Tuning a nanobody against ribonuclease VapC

The target is ribonuclease VapC from the Terrabacteria group, possibly a single domain of it: MLVLDANVVLPACASDDGFARFSGEPLAAPPLMWSEVMAALHLGLTRRIIDREGAELSLQRLEGCPISTRSPRSLRREAWRIADVLGMGRTYDAEYLALASLLGCRLVTLDGRLRRGADSLGFVIGPEELGR

The starting nanobody, numbered sequentially rather than by an antibody scheme: EVQLVESGGGLVQPGGSLRLSCAASGSTFNKQLMAWYRQAPGKGRELVAGIISPDRLNYADSVKGRFTISRDNAKNTLYLQMNSLRPEDTAVYYCAFLAFEYSKGGVVEYWGQGTLVTVSS

In silico complex, binder last:
Amino acid sequence: MLVLDANVVLPACASDDGFARFSGEPLAAPPLMWSEVMAALHLGLTRRIIDREGAELSLQRLEGCPISTRSPRSLRREAWRIADVLGMGRTYDAEYLALASLLGCRLVTLDGRLRRGADSLGFVIGPEELGR
Amino acid sequence: EVQLVESGGGLVQPGGSLRLSCAASGSTFNKQLMAWYRQAPGKGRELVAGIISPDRLNYADSVKGRFTISRDNAKNTLYLQMNSLRPEDTAVYYCAFLAFEYSKGGVVEYWGQGTLVTVSS
């Protein structure tokens, strides 16, 4: 089981086999992940960073991706607790951390600041650390 | 605060080459969508090239086959290799990053100050 950050899901949706690196693992994310990826794709299209065909393809890959949305009842309280412990001013990153904590699995992220700030939790990794 | 600094612009003859760089400074952030734009005098700003992943690149039709966008994620640096330059490529070139900034409630745009490219005999 792996929890994926939106910054991992977005480039995976933009690649033909971008989720293959996660094969053999059940994938999960909080509901927030979907909203963040959708917002980034649509803004990228508006700014012409992605053409319409590429944006539609990425959206289709997102809709068909092997990620299970998970929102356990304790998610919000755990996110609040983690944000307090780590001194985080906002709880958005803490929702990803909280889900991974509650599921007893690792969080995969490209955010170096998050990885360093949450290093004491012991379950935050980058994609380059998969298979360890 | 993140700042973007472009470099590599200058004066070049038609048919020449330049490599633009855009270095991010100030903080670590997620660089998921990156682009080069340009603005010629009296014109609107237009996309030159965009990158979302190594497999998903977008080029303006006017630069396809001549320009190559790339990035070095370890150095937080975006590149634009410009070959077979033409006078109509003369413009101020800007880099832009769209990043997830959860502390700011979503996707945030960062822009550089621009670097001038002049293609002239």
């Amino acid at each position: 089981m792996l929890v994926l950050d939106a910054n991992v899901v977005l480039p995976a949706c933009a690649s033909d086999d971008g989720f293959a690196r996660f094969s053999g693992e059940p994938l999960a994310a909080p509901p927030l992940m979907w909203s963040e990826v959708m917002a980034a794709l649509h803004l990228g299209l508006t700014r012409r960073i992605i053409d319409r065909e590429g944006a539609e393809l990425s959206l289709q890959r997102l809709e068909g991706c092997p990620i299970s949305t998970r929102s356990p009842r304790s998610l919000r309280r755990e996110a609040w607790r983690i944000a307090d412990v780590l001194g985080m001013g906002r709880t958005y990153d803490a929702e990803y951390l909280a889900l991974a904590s509650l599921l007893g699995c690792r969080l995969v992220t490209l955010d170096g600041r998050l990885r360093r700030g949450a290093d004491s939790l012991g379950f935050v990794i980058g994609p380059e650390e998969l298979g360890r | 605060e993140v700042q973007l600094v472009e470099s590599g612009g200058g004066l070049v003859q038609p048919g020449g080459s330049l490599r633009l760089s855009c270095a991010a400074s100030g903080s670590t952030f997620n660089k998921q969508l990156m682009a080069w734009y340009r603005q010629a005098p009296g014109k609107g700003r237009e996309l030159v090239a965009g990158i979302i992943s190594p497999d998903r690149l977008n080029y303006a039709d006017s630069v396809k086959g001549r320009f190559t966008i790339s990035r070095d994620n370890a150095k937080n640096t975006l590149y634009l290799q410009m070959n077979s330059l033409r006078p109509e490529d003369t413009a101020v070139y800007y880099c832009a990053f769209l990043a997830f900034e959860y502390s700011k409630g979503g996707v945030v745009e960062y822009w550089g100050q621009g670097t001038l490219v002049t293609v002239s005999s």

Nothing here has been measured; every structure and effect on binding is a computed prediction.

We begin with p.Phe100Ile in the binder's CDR3, where the phenylalanine rests against target Ala6, Asn7, Leu10, Glu36 and Ala40. Modeling suggests that the binder gains affinity. Isoleucine keeps all those neighbors except Asn7, although binder Ile52 loses touch with target Leu10. A compact hydrophobic side chain probably fits this helical patch more comfortably than a ring. This variant becomes the template.

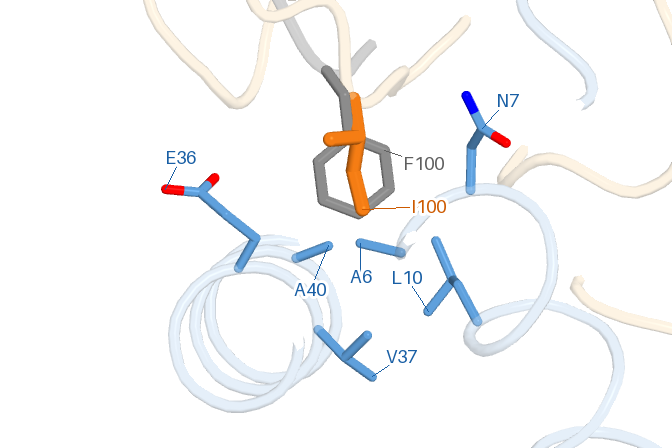
p.Phe100Ile beside target Ala6, Leu10, Glu36 and Ala40, with the old side chain gray, the new one orange and target residues blue. Here and below, any dashes link polar atoms that lie close in one sampled model; the discussion ignores those that don't recur across predictions.

Next comes p.Ser103Gln/p.Val107Arg, both in CDR3. The backbone of Ser103 hydrogen-bonds to target Arg90, and Val107 lies against target Ala39, Ala40 and Leu43. The result is likely a much poorer binder than the template, which stays. Gln103 loses the hydrogen bond and only grazes target Glu36, while Arg107 finds no stable partner. Putting a charge on a nonpolar patch may be costly, but either mutation could be responsible.

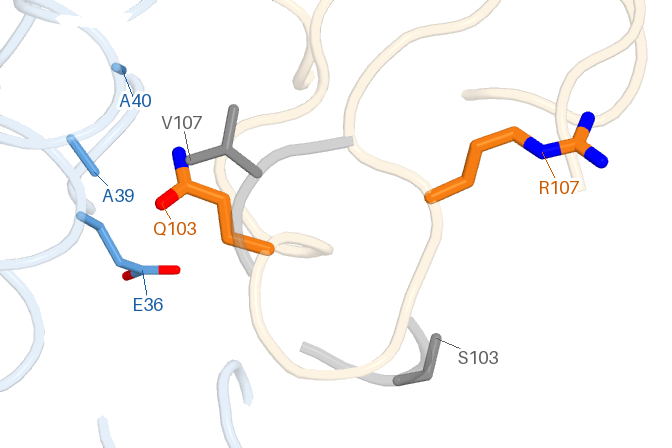
p.Ser103Gln/p.Val107Arg near target Glu36, Ala39 and Ala40, with the old binder superposed on the new pose.

The mutation p.Leu57Ile changes a CDR2 residue with no lasting target contact. Predicted binding is essentially unaffected. Isoleucine does not engage the target either, so the template keeps leucine.

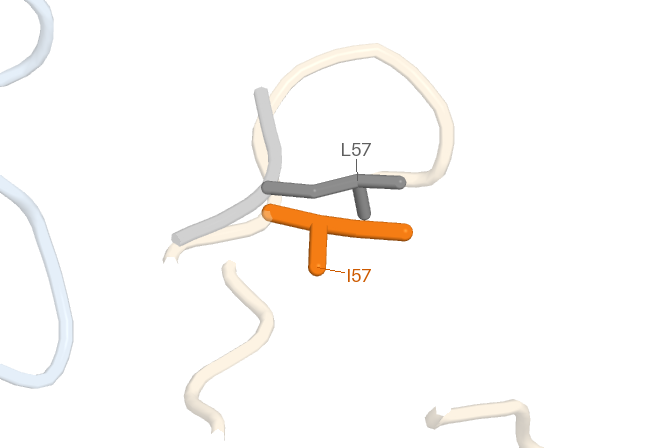
p.Leu57Ile, with no target residue near enough to draw.

Also in CDR2, p.Gly50Tyr replaces a glycine that just brushes target Ile49. Against the template, it likely loses badly on binding and is dropped. The complex cannot be placed with confidence, so there are no reliable new contacts to read. My guess is that the target's Ile49 loop leaves no room for a ring.

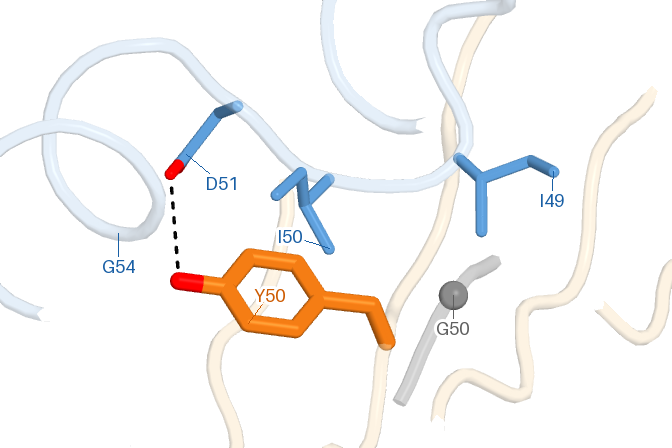
p.Gly50Tyr with target Ile49, Ile50, Asp51 and Gly54.

In p.Thr28Tyr/p.Leu98Ile, the CDR1 threonine starts out hydrogen-bonded to the backbone of target Leu110, and the CDR3 leucine touches target Leu43 and Ile49. Set against the template, the variant's computed binding is indistinguishable. Tyr28 trades the hydrogen bond for packing against target Leu110 and Asp111. Ile98 adds target Ala40, while binder Val107 lets go of Leu43. Gains and losses may cancel, and neither mutation is kept.

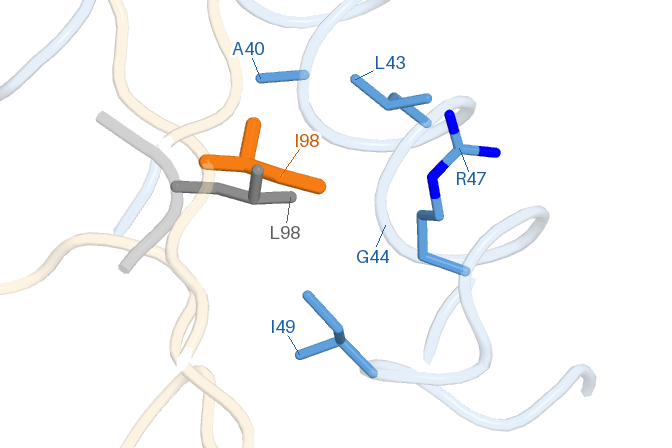
p.Leu98Ile among target Ala40, Leu43, Gly44, Arg47 and Ile49.

With p.Ala35Leu we alter a CDR1 alanine that sits against target Ile49. In terms of predicted binding, this is a large step backward, and alanine stays. Again no trustworthy pose emerges. As at binder position 50, extra bulk seems to crowd the space that Ile49 needs.

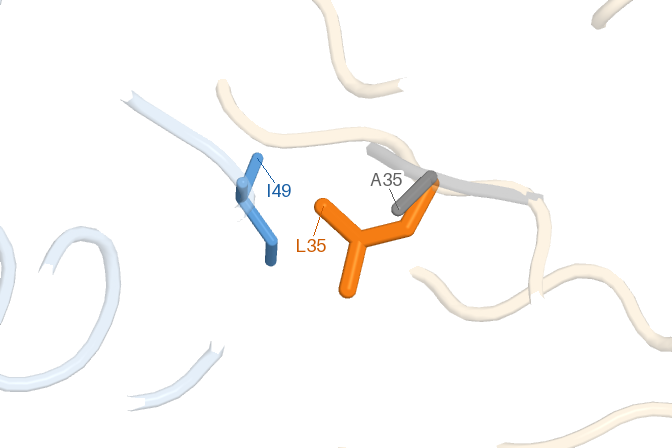
p.Ala35Leu beside target Ile49, with the variant superposed on the earlier design's pose.

The following round pairs CDR2 and CDR3 in p.Arg56Asn/p.Tyr102Arg. Arg56 forms a salt bridge with target Asp51 and touches Gly54. Tyr102 lies among target Asp5, Glu36, Tyr92, Asp93 and Tyr96, hydrogen-bonding to the last. Modeling suggests a large gain in affinity, and both mutations enter the template. Arg102 makes salt bridges to Asp5, Glu36 and Asp93 while still lying against both tyrosines. Asn56 hydrogen-bonds to target Ser58 and the Gly54 backbone. A cation in that acidic cluster is an attractive explanation, though this round cannot divide the credit.

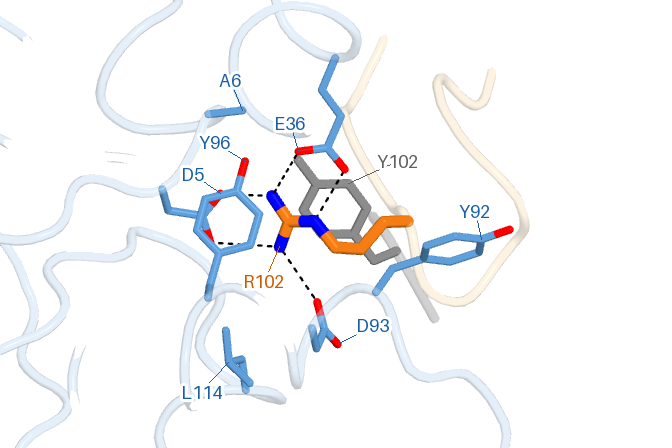
p.Tyr102Arg among target Asp5, Glu36, Tyr92, Asp93 and Tyr96.

Now take p.Ser27Tyr/p.Ser53Met. Ser27 in CDR1 skims target Gly112, Arg113 and Arg116, while Ser53 in CDR2 touches target Ala14 and hydrogen-bonds to its backbone. The variant is likely on par with the template and is not kept. Tyr27 makes no persistent contact. Met53 spreads over target Pro11, Ala14 and Ser15 but gives up the hydrogen bond, perhaps an even exchange.

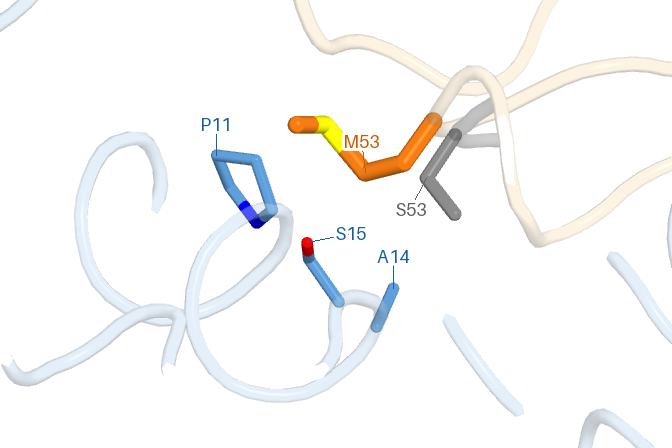
p.Ser53Met with target Pro11, Ala14 and Ser15.

The single mutation p.Ser53Arg replaces the same serine beside target Ala14. Modeled binding is again about unchanged, so serine remains. Arginine covers the same residues as methionine and likewise loses the hydrogen bond, suggesting that extra reach alone buys little.

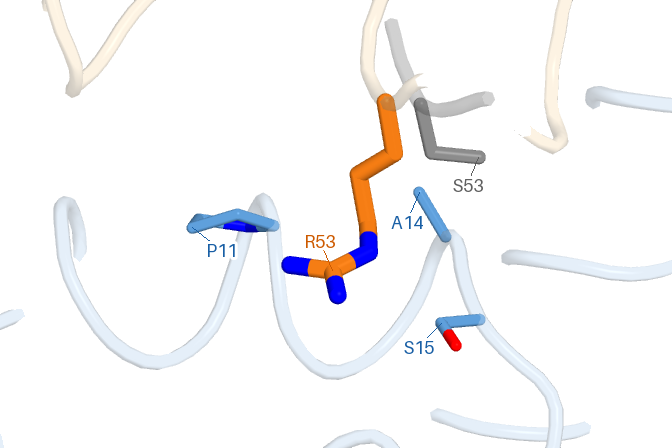
p.Ser53Arg with target Pro11, Ala14 and Ser15.

With p.Ser27Gln we revisit the serine at the fringe of target Gly112, Arg113 and Arg116. It likely ties with the template on binding and is set aside. Like tyrosine, glutamine settles on no partner, so this position appears peripheral.

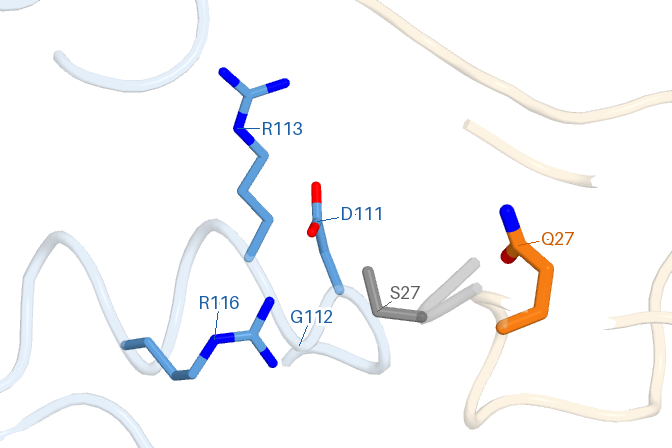
p.Ser27Gln near target Asp111, Gly112, Arg113 and Arg116.

In CDR3, p.Glu109Tyr replaces a glutamate that forms a salt bridge with target Arg47. The variant's predicted binding is inferior to the template's, and glutamate stays. Tyrosine leans on Arg47 and Ile49 of the target, but that packing apparently cannot make up for the charge pair. Binder Leu33 and Ile52 also lose contacts.

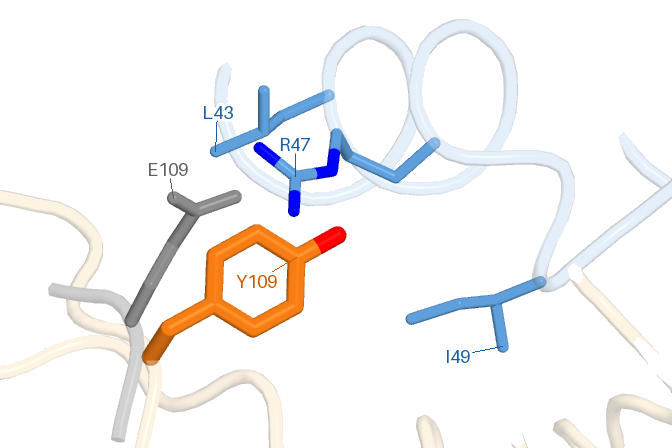
p.Glu109Tyr beside target Leu43, Arg47 and Ile49.

The CDR1 mutation p.Met34Leu involves a residue in only marginal contact with target Ile49. For computed binding it is neither a gain nor a loss. Leucine is just as marginally involved, and the template keeps methionine.

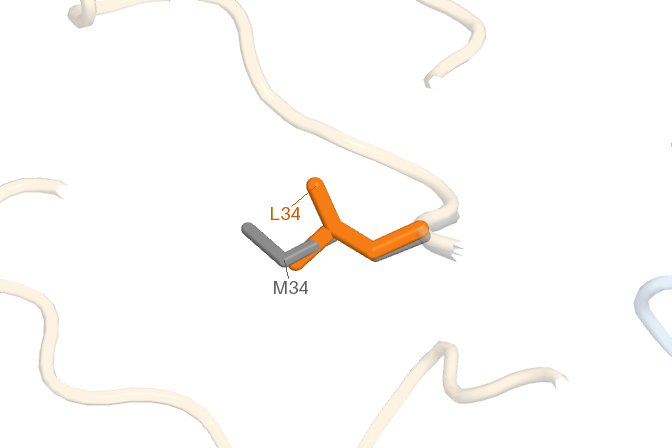
p.Met34Leu, with no target residue close enough to show.

We return to CDR3 with p.Ile100Thr, where isoleucine nestles against target Ala6, Leu10, Glu36 and Ala40. Modeling suggests that the binder loses affinity, so isoleucine is retained. Threonine makes only glancing contact with target Asn7 and Ala40. It is branched like isoleucine but probably too short and polar to fill the site.

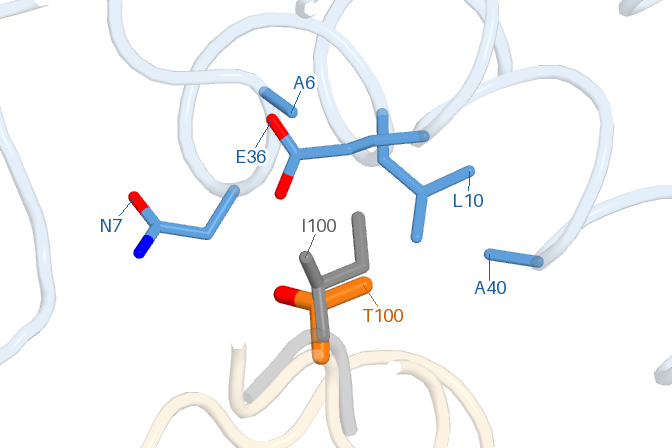
p.Ile100Thr with target Ala6, Asn7, Leu10, Glu36 and Ala40.

Then p.Phe29Arg changes a CDR1 residue that has no consistent contact with the target. This is likely a better binder, and it becomes the template. Arginine reaches target Glu128 to form a salt bridge, which plausibly outweighs the like charge of target Arg115 nearby.

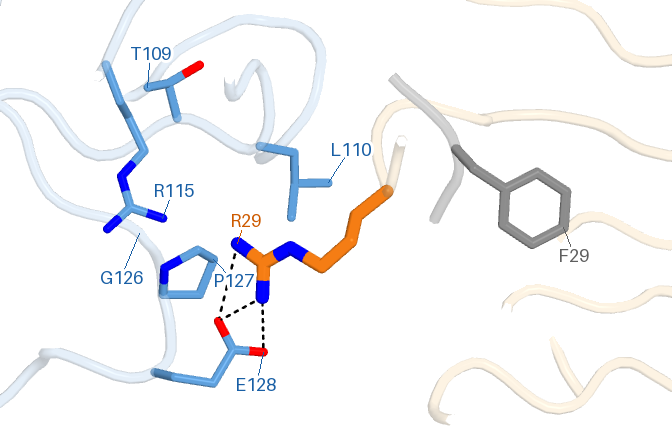
p.Phe29Arg near target Leu110, Arg115, Pro127 and Glu128.

In p.Arg102Val, the CDR3 residue being replaced pairs with target Asp5, Glu36 and Asp93 and lies against Tyr92 and Tyr96. Predicted binding suffers heavily, and arginine stays. Valine still touches Glu36, Tyr92, Asp93 and Tyr96, but the salt bridges are gone. With neutral tyrosine also belonging to a weaker design, charge looks like the main contribution here.

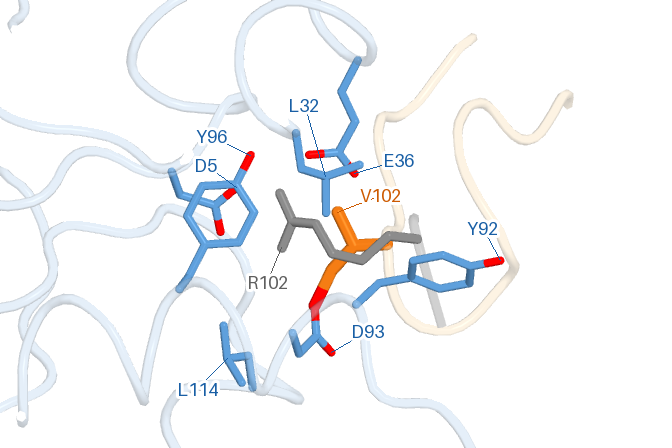
p.Arg102Val among target Asp5, Glu36, Tyr92, Asp93 and Tyr96.

The mutation p.Asn58Asp alters a CDR2 asparagine that hydrogen-bonds to the backbone of target Arg48 and touches Ile50 and Asp51. Against the template, it likely loses by a wide margin and is discarded. The hydrogen bond disappears, and the new carboxylate sits beside Asp51. The shape hardly changes, so the lost donor and charge repulsion are the probable causes.

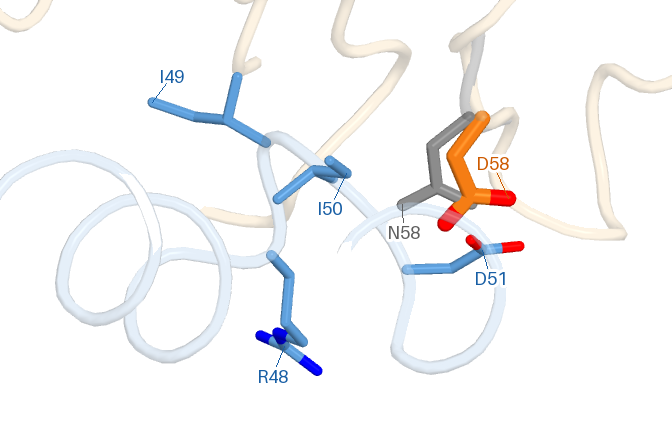
p.Asn58Asp beside target Arg48, Ile49, Ile50 and Asp51.

In CDR1, p.Asn30Leu replaces an asparagine hydrogen-bonded to target Asn7. The variant's modeled binding is indistinguishable from the template's, and it is not adopted. Leucine has no stable contact, and binder Arg29 loses its salt bridge. However, binder Ser27 gains a hydrogen bond to target Arg116 and binder Lys31 meets target Leu110, so the loop may compensate by rearranging.

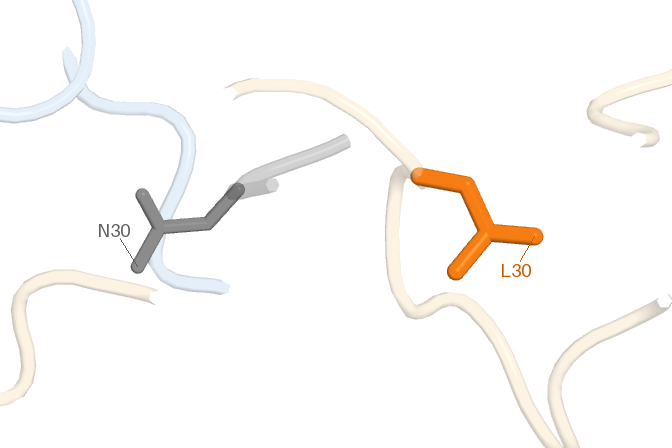
p.Asn30Leu, with the old binder superposed on the new pose and no target residue near enough to draw.

With p.Ser53Thr we come back to the CDR2 serine bonded to the backbone of target Ala14. In terms of predicted binding, this is an improvement, and it is carried forward. Threonine keeps the hydrogen bond and adds contact with target Pro11, while binder Asp55 settles against target Ser15 and Asp16. Methionine and arginine also reached Pro11, but only threonine does so with the bond intact, which probably explains the difference.

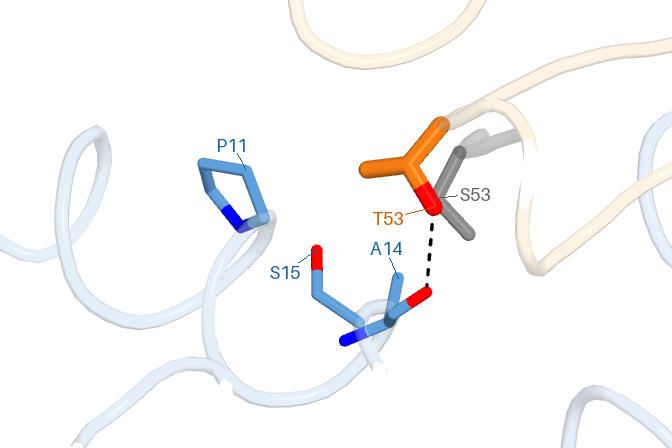
p.Ser53Thr with target Pro11, Ala14 and Ser15.

The best design carries p.Phe29Arg/p.Ser53Thr/p.Arg56Asn/p.Phe100Ile/p.Tyr102Arg. Its interface is confidently modeled, and it is predicted to bind far better than the starting nanobody.

Its sequence is: EVQLVESGGGLVQPGGSLRLSCAASGSTRNKQLMAWYRQAPGKGRELVAGIITPDNLNYADSVKGRFTISRDNAKNTLYLQMNSLRPEDTAVYYCAFLAIERSKGGVVEYWGQGTLVTVSS

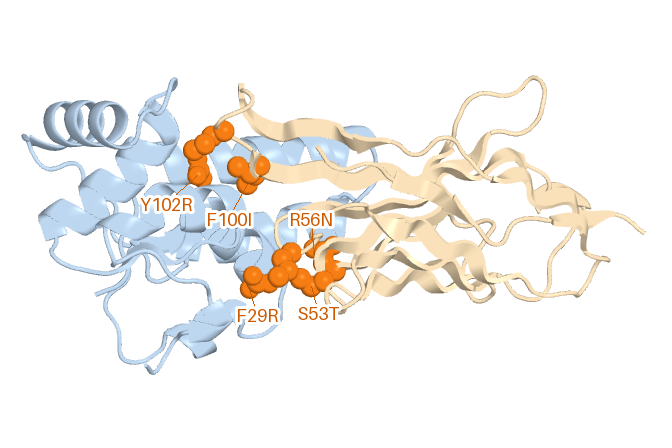
The whole final complex, with the target pale blue, the binder pale orange and side chains that differ from the start as orange spheres.

For this target, the predictions favor matched charges, above all an arginine at binder position 102 in the acidic cluster of target Asp5, Glu36 and Asp93. They also favor glutamate at 109 opposite target Arg47, and arginine at 29 toward target Glu128. The nonpolar surface around target Ala40 and Leu43 suits medium aliphatic side chains: isoleucine at binder 100, leucine at 98 and, on less direct evidence, valine at 107. Exposed target backbone is best met by small neutral hydrogen-bonders, with binder Thr53 at Ala14, Asn58 at Arg48 and perhaps Asn56 at Gly54.

The predictions argue against bulk at binder positions 35 and 50, where alanine and glycine leave room for target Ile49. They also disfavor an acid facing target Asp51, a short polar residue at binder 100, and trading the salt bridges at 102 or 109 for packing alone. Binder positions 27, 30, 34 and 57 tolerate the substitutions tried but show no predicted gain from them.